# Reading a minibinder's interface with an InsH transposase

The binder covers a mostly helical surface where nonpolar, polar and charged side chains lie together. That surface belongs to a Transposase InsH N-terminal domain-containing protein from Weissella.

Target sequence: MGKYHVTNYEQMSFDDFNQPSGLPIDRDNRWVVRADNIPWHDLEKQYALVFTSNRGPKPLPFRLVFGALMIQQLLELTDEETLEQIKENPYLQYFVGQSGYVYQRPFSSSTLSRARQRIGDDEVLAMVDQIEEMMIAKGVTSKIGKRHQ

Starting 94-residue minibinder: MSENEKAREEFFDEIFKTFDKLYKKKGVPEEEQEKYNKILEEQKEKSSDLSPEQYKEAQKEVDKVIDKILKKAVSSKFIAIIVLYIFLVLEMLR

This is the structural model for those sequences.
Amino acid sequence: MGKYHVTNYEQMSFDDFNQPSGLPIDRDNRWVVRADNIPWHDLEKQYALVFTSNRGPKPLPFRLVFGALMIQQLLELTDEETLEQIKENPYLQYFVGQSGYVYQRPFSSSTLSRARQRIGDDEVLAMVDQIEEMMIAKGVTSKIGKRHQ
Amino acid sequence: MSENEKAREEFFDEIFKTFDKLYKKKGVPEEEQEKYNKILEEQKEKSSDLSPEQYKEAQKEVDKVIDKILKKAVSSKFIAIIVLYIFLVLEMLR
């Protein structure tokens, strides 16, 4: 059994992301721009203070799980579709804080469902909607989803 | 005290008053009230010094979300969302 290695993935830049060979670097990709404008580390700290006790096992990284929930809400995907999209799209892997492209799902669909239930469906929706409205209002990105007000 | 520090104090004074009303209206247990108030105090201590105009804008955005949430018959989890939203608004206005 090998040792566990802790990888620091928080607030990395796209320049640090290991893209597959032959893919053009698109720093203006809508997911790259969004990821760079979300304060993932600070959100994780506030989330941990609000939603979790001071005990229990270490959860998956916040950016990984909440980023997947954001993708799911913005693209209106099922749990299974969300994980497939992340597996197939290196920009989505950057968005959720992966250090490089790997053709794998980041975690199981039941893990995504449990994370959504822990936060609450309405609470996830409200957080995602607010982050997106702020991004659009500041001119950081265009809409991703089919519908928007 | 600078203009910015005064604006921060006034902004959070209004936030604490608003949360006290929310706690009473939603019947939030005192231990949860203490948790949220502690988080709000930490946000106040660590918040950036925004300008008075930026704090006025932040107040407008927070008021909109509070009004929306008050129209729903919801659990205390929505109070937690307001706490996170206040943080988000302050970060975006920097």
């Amino acid at each position: 059994m090998g040792k566990y290695h802790v990888t620091n993935y928080e607030q990395m830049s796209f320049d640090d992301f290991n893209q597959p060979s032959g893919l053009p670097i698109d720093r203006d990709n809508r997911w790259v721009v969004r990821a760079d404008n979300i304060p993932w580390h600070d959100l994780e700290k506030q989330y941990a203070l609000v939603f979790t006790s001071n005990r229990g096992p270490k959860p998956l990284p916040f950016r990984l799980v909440f980023g997947a929930l954001m993708i799911q809400q913005l693209l209106e995907l099922t749990d299974e579709e969300t994980l497939e999209q992340i597996k197939e799209n290196p920009y989505l892997q950057y968005f959720v804080g992966q250090s490089g492209y790997v053709y794998q799902r980041p975690f199981s669909s039941s893990t995504l469902s449990r994370a959504r239930q822990r936060i609450g469906d309405d609470e996830v929706l409200a957080m995602v909607d607010q982050i997106e409205e702020m991004m659009i209002a500041k001119g950081v990105t265009s809409k991703i989803g089919k519908r928007h007000q | 005290m600078s203009e910015n520090e005064k604006a921060r104090e006034e902004f959070f004074d209004e936030i604490f008053k608003t949360f006290d009303k929310l706690y009473k209206k939603k019947g939030v247990p005192e231990e949860e009230q203490e948790k949220y108030n502690k988080i709000l105090e930490e946000q106040k201590e660590k918040s950036s010094d925004l300008s008075p105009e930026q704090y006025k804008e932040a107040q407008k955005e927070v008021d909109k979300v509070i009004d929306k949430i008050l129209k729903k018959a919801v659990s205390s989890k929505f109070i937690a969302i307001i706490v996170l939203y206040i943080f988000l608004v302050l970060e975006m206005l920097r």

All structures and binding outcomes here come from computation, and none has been measured. Each trial makes substitutions in the template, the best binder so far, and is judged against it.

## Trial 1: K to M at position 77, F to M at position 87

Problem: What do two methionines do in the binder's fourth helix?

Solution: The pair is expected to hurt badly and is dropped. In the template, K77 rests against target E123, and F87 against target D42, L43 and Q46. The variant has no reliable placement, and neither substitution can be blamed alone.

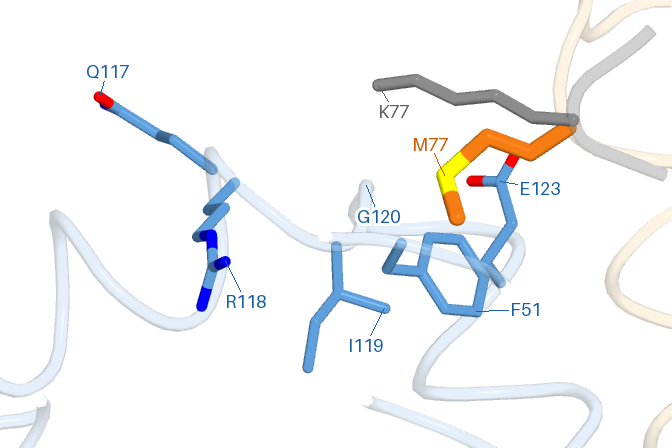
K to M at position 77, overlaid on the earlier pose near target F51 and E123, with the old side chain gray, the new orange and target residues blue. The close-ups each come from a single predicted structure, whose polar contacts are dashed; the discussion ignores those that don't recur across predictions.

## Trial 2: L to I at position 84, Y to L at position 85

Problem: How do branched aliphatic replacements fare midway along that helix?

Solution: They outperform the template by a wide margin in silico and are carried forward. I84 keeps target Q46, F51 and M127 and adds Y47 and V50. L85 gives up tyrosine's hydrogen bond to target Q130 but lies against A126, M127 and Q130. Broader nonpolar packing plausibly explains their joint gain.

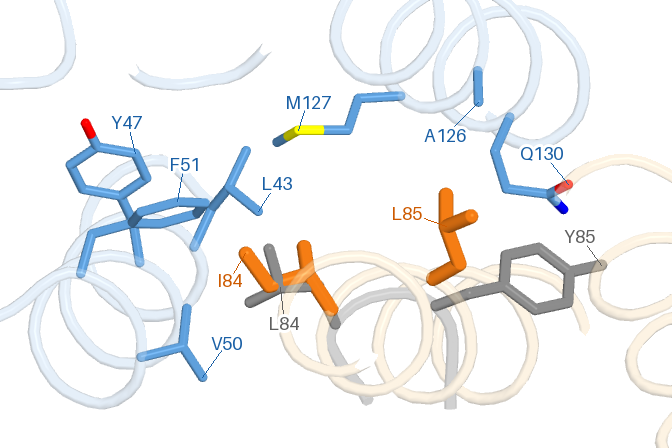
L to I at position 84 and Y to L at position 85, with target Y47, V50, F51, A126, M127 and Q130.

## Trial 3: A to G at position 80

Problem: What follows from removing a methyl group in the fourth helix?

Solution: This is expected to help, and G80 enters the template. Alanine sits against target V50, which glycine only grazes, and binder K68 and K77 lose contacts too. Since glycine also tends to destabilize helices, the gain has no evident explanation.

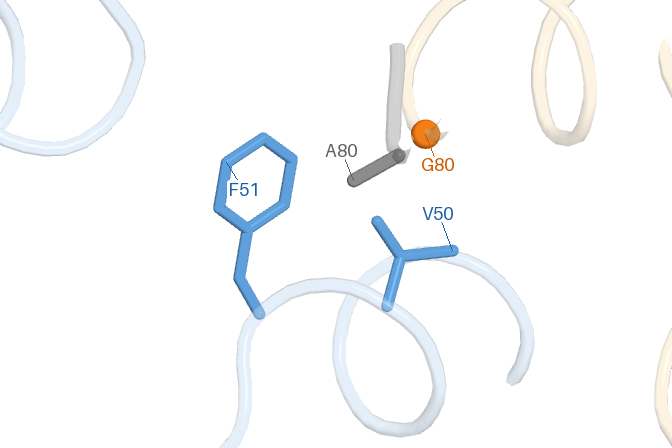
A to G at position 80, beside target V50 and F51.

## Trial 4: I to T at position 81

Problem: What does a smaller, polar side chain do next door?

Solution: In silico it makes little difference, so the template stands. I81 touches target F51, E123 and M127, whereas T81 retains only E123. Binder V89 meanwhile reaches target Q130. Isoleucine's extra packing appears dispensable.

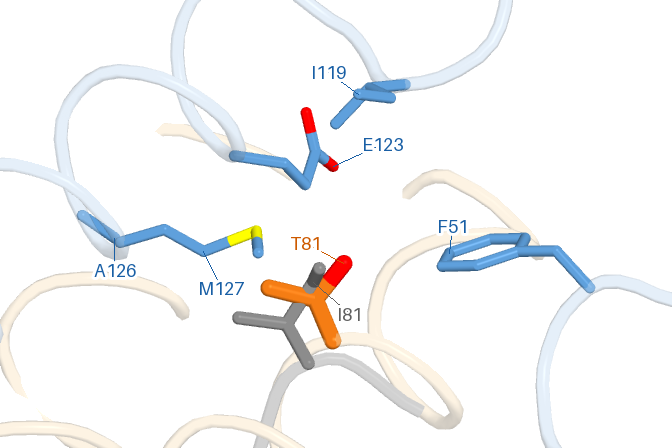
I to T at position 81, near target F51, E123 and M127.

## Trial 5: V to A at position 65, I to T at position 81

Problem: How does that threonine fare alongside a third-helix alanine?

Solution: The combination outperforms the template in silico, and both substitutions stay. Position 65 only brushes target Q130 before and after, and T81 makes faint contacts. Elsewhere, binder E61 meets target M134 and binder K64 forms a salt bridge with target E133. Since threonine alone is neutral, alanine seems to make the difference, perhaps by letting the third helix settle.

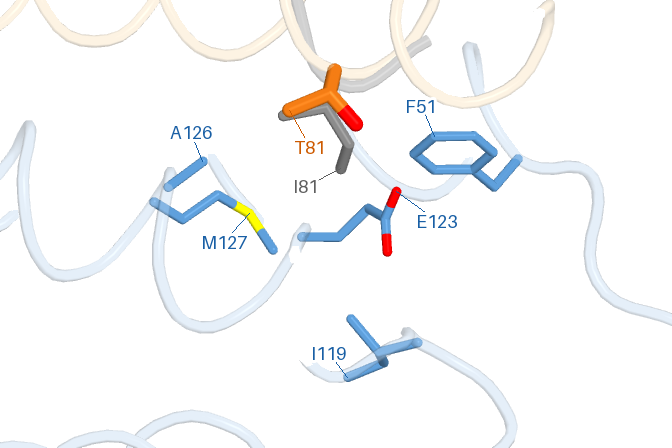
I to T at position 81, with target F51, E123 and A126.

## Trial 6: A to S at position 65, F to L at position 87

Problem: What happens with a hydroxyl added at one site and a ring removed at another?

Solution: The variant underperforms severely in silico and is discarded. S65 gains a hydrogen bond to target Q130. L87 keeps target D42, L43 and Q46 but loses P39, and the binder's K46 and K64 salt bridges disappear. Either substitution could be responsible.

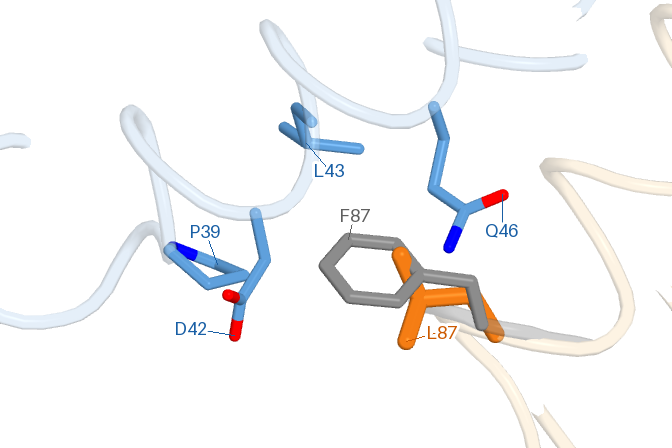
F to L at position 87, facing target P39, D42, L43 and Q46.

## Trial 7: L to Q at position 88

Problem: How does an amide compare with leucine here in the fourth helix?

Solution: Glutamine is expected to hurt greatly, so leucine stays. L88 nestles among target L43, M127, Q130 and I131, while the variant finds no dependable binding position. This largely nonpolar site probably cannot satisfy a buried amide's need for hydrogen bonds.

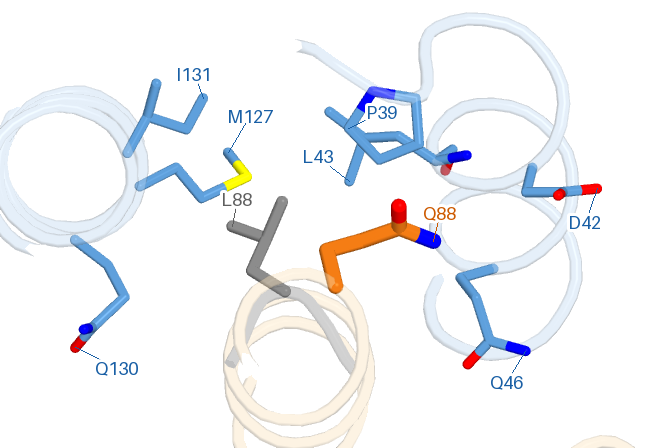
L to Q at position 88, overlaid on the earlier pose among target L43, M127, Q130 and I131.

## Trial 8: E to D at position 91

Problem: What comes of shortening an acid near the binder's end?

Solution: It underperforms heavily in silico and is rejected. E91 lies against target P39, despite the like charge of nearby D42. D91 instead touches target M134 and pairs with K138, while the binder's K46 and K64 salt bridges vanish. The new ion pair may come at the cost of a disturbed fit.

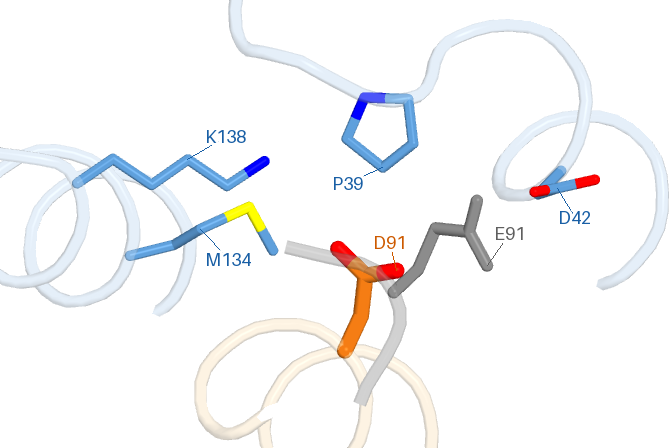
E to D at position 91, with target P39, D42, M134 and K138.

## Trial 9: Q to E at position 43, E to K at position 61

Problem: How do charge changes in the second and third helices play out?

Solution: Together they are expected to hurt, leaving the template unchanged. Binder E43 loses glutamine's hydrogen bond to target Q46. K61 turns repulsion from target E133 into a salt bridge, but forfeits the Q130 hydrogen bond and M134 contact. Binder K64 also loses E133, so one bridge may merely replace another.

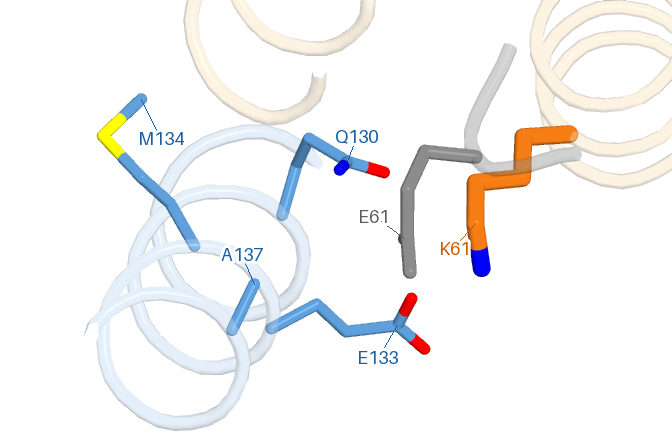
E to K at position 61, near target Q130, E133 and M134.

## Trial 10: F to I at position 87

Problem: What does isoleucine do in place of this fourth-helix ring?

Solution: I87 underperforms in silico and is set aside. Phenylalanine spans target P39, D42, L43 and Q46, but isoleucine reaches only Q46. A compact, branched side chain seems unable to cover the same area.

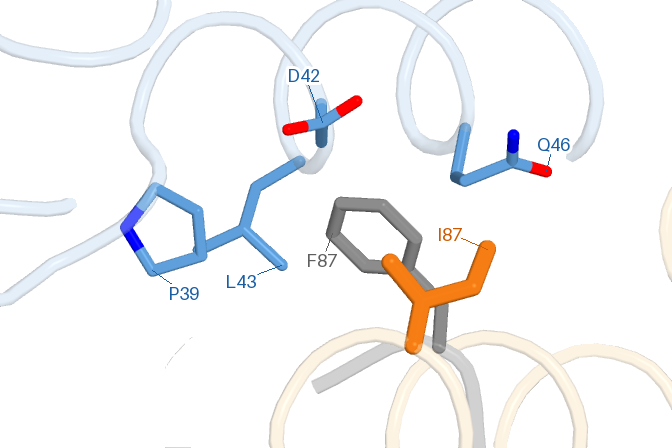
F to I at position 87, opposite target P39, D42, L43 and Q46.

## Trial 11: M to T at position 92

Problem: How does threonine fare near the tip of the fourth helix?

Solution: Expected to hurt substantially, it is not adopted. M92 reaches target P39, I131, M134 and M135, with a backbone hydrogen bond to K138. T92 keeps only M134 and hydrogen-bonds to Q130. A short polar group probably leaves this hydrophobic patch unfilled.

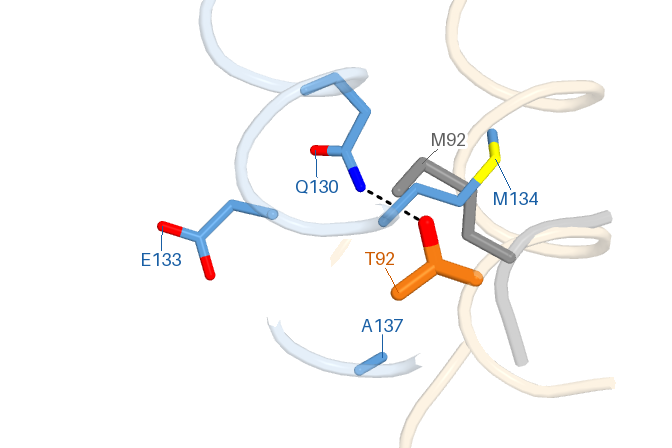
M to T at position 92, with the old binder overlaid on the new pose near target Q130 and M134.

## Trial 12: F to H at position 87

Problem: What if a different aromatic ring occupies this position?

Solution: Histidine underperforms in silico, and phenylalanine remains. H87 retains target Q46 but loses P39, D42 and L43. Its smaller, more polar ring apparently cannot reproduce phenylalanine's broad packing.

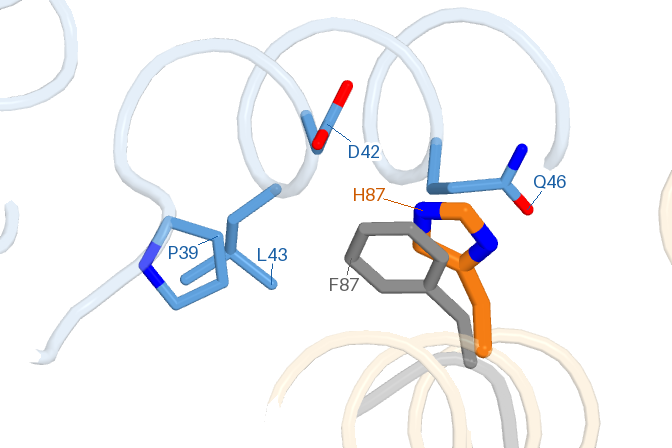
F to H at position 87, beside target P39, D42, L43 and Q46.

## Trial 13: K to Y at position 68, F to Q at position 87

Problem: What happens when the third helix gains a ring and the fourth loses one?

Solution: The pair is expected to hurt and is not kept. Y68 gives up lysine's salt bridge to target E133 and finds no lasting partner. Q87, like isoleucine and histidine, holds only target Q46. Both losses could contribute.

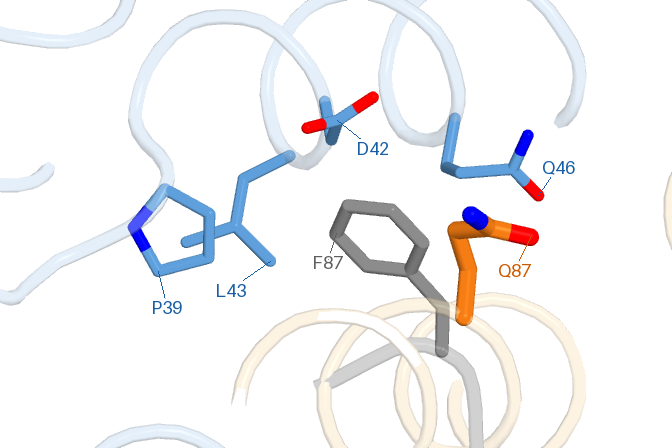
F to Q at position 87, near target P39, D42, L43 and Q46.

## Trial 14: M to Y at position 92

Problem: How does a large aromatic side chain compare with methionine?

Solution: The two perform about equally in silico, so M92 stays. Y92 preserves packing against target P39, I131, M134 and M135, touches N37 and K138, and hydrogen-bonds to the backbone of N37. Set beside threonine, this suggests that reach and nonpolar surface matter more than exact shape.

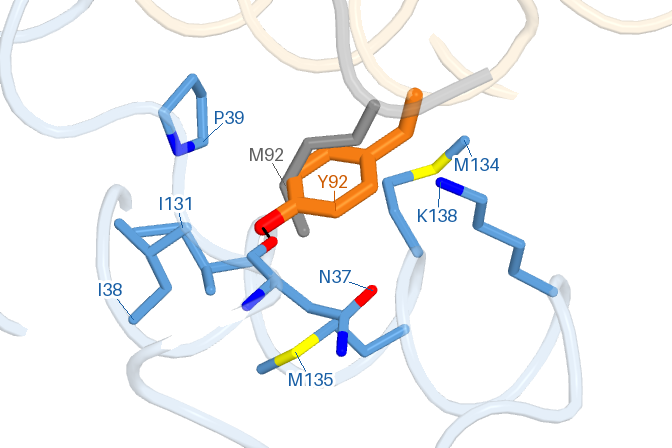
M to Y at position 92, among target N37, P39, I131, M134, M135 and K138.

## Trial 15: I to M at position 39, K to A at position 77

Problem: What results from lengthening a second-helix side chain and trimming a fourth-helix one?

Solution: The variant underperforms sharply in silico and is dropped. Binder M39 adds target Q46 to its L49 and V50 contacts. A77 keeps target F51 but loses E123 and the hydrogen bond to the I119 backbone, and the binder shifts. Losing lysine may matter, though it is never replaced alone.

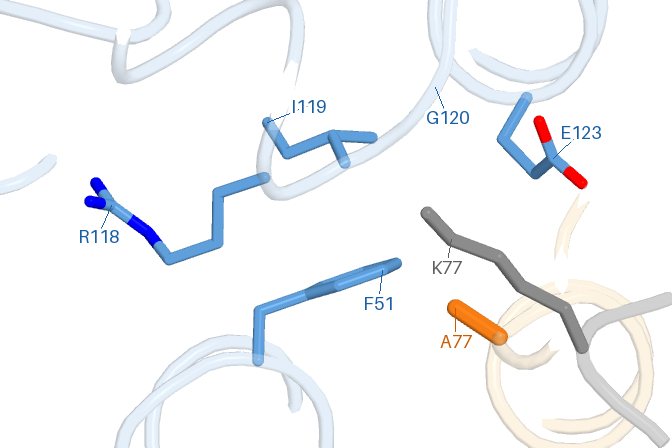
K to A at position 77, near target F51, I119 and E123.

## The resulting design

The best design comes from trial 5 and carries A65, G80, T81, I84 and L85. It far outperforms the starting binder in silico, with a confidently predicted interface.

Final sequence: MSENEKAREEFFDEIFKTFDKLYKKKGVPEEEQEKYNKILEEQKEKSSDLSPEQYKEAQKEVDKAIDKILKKAVSSKFIGTIVILIFLVLEMLR

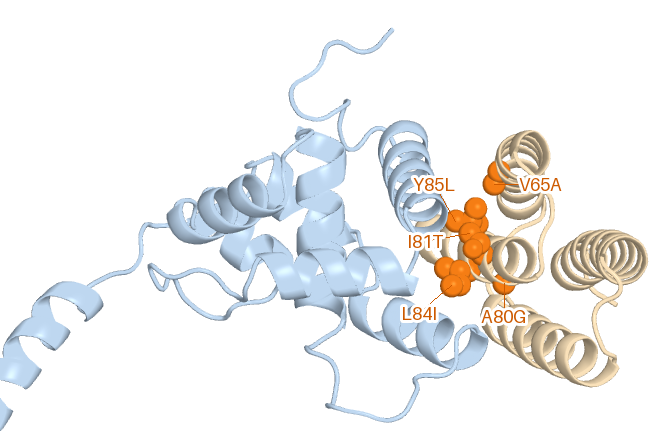
The final complex, with the target pale blue, the binder pale orange and side chains differing from the start as orange spheres.

## What this target wants from a binder

The predictions favor a hydrophobic face on the binder's fourth helix. Aliphatic I84 and L85 cover the stretch from target Y47, V50 and F51 across to A126 and M127, while L88 fills the site between target L43 and I131. Position 87 does best with phenylalanine against target P39 and L43. Position 92 needs a long or aromatic side chain to reach target I131, M134 and M135. Small residues suit positions 65 and 80, and 81 tolerates threonine.

Around this core, the favored design keeps binder K64 and K68 at target E133, K77 beside target E123, and E91 against target P39, though only E91 is tested alone. The predictions argue against shortening E91 or placing smaller or polar aliphatic groups at 87, 88 and 92. They also caution against trading broad packing for one new hydrogen bond or salt bridge.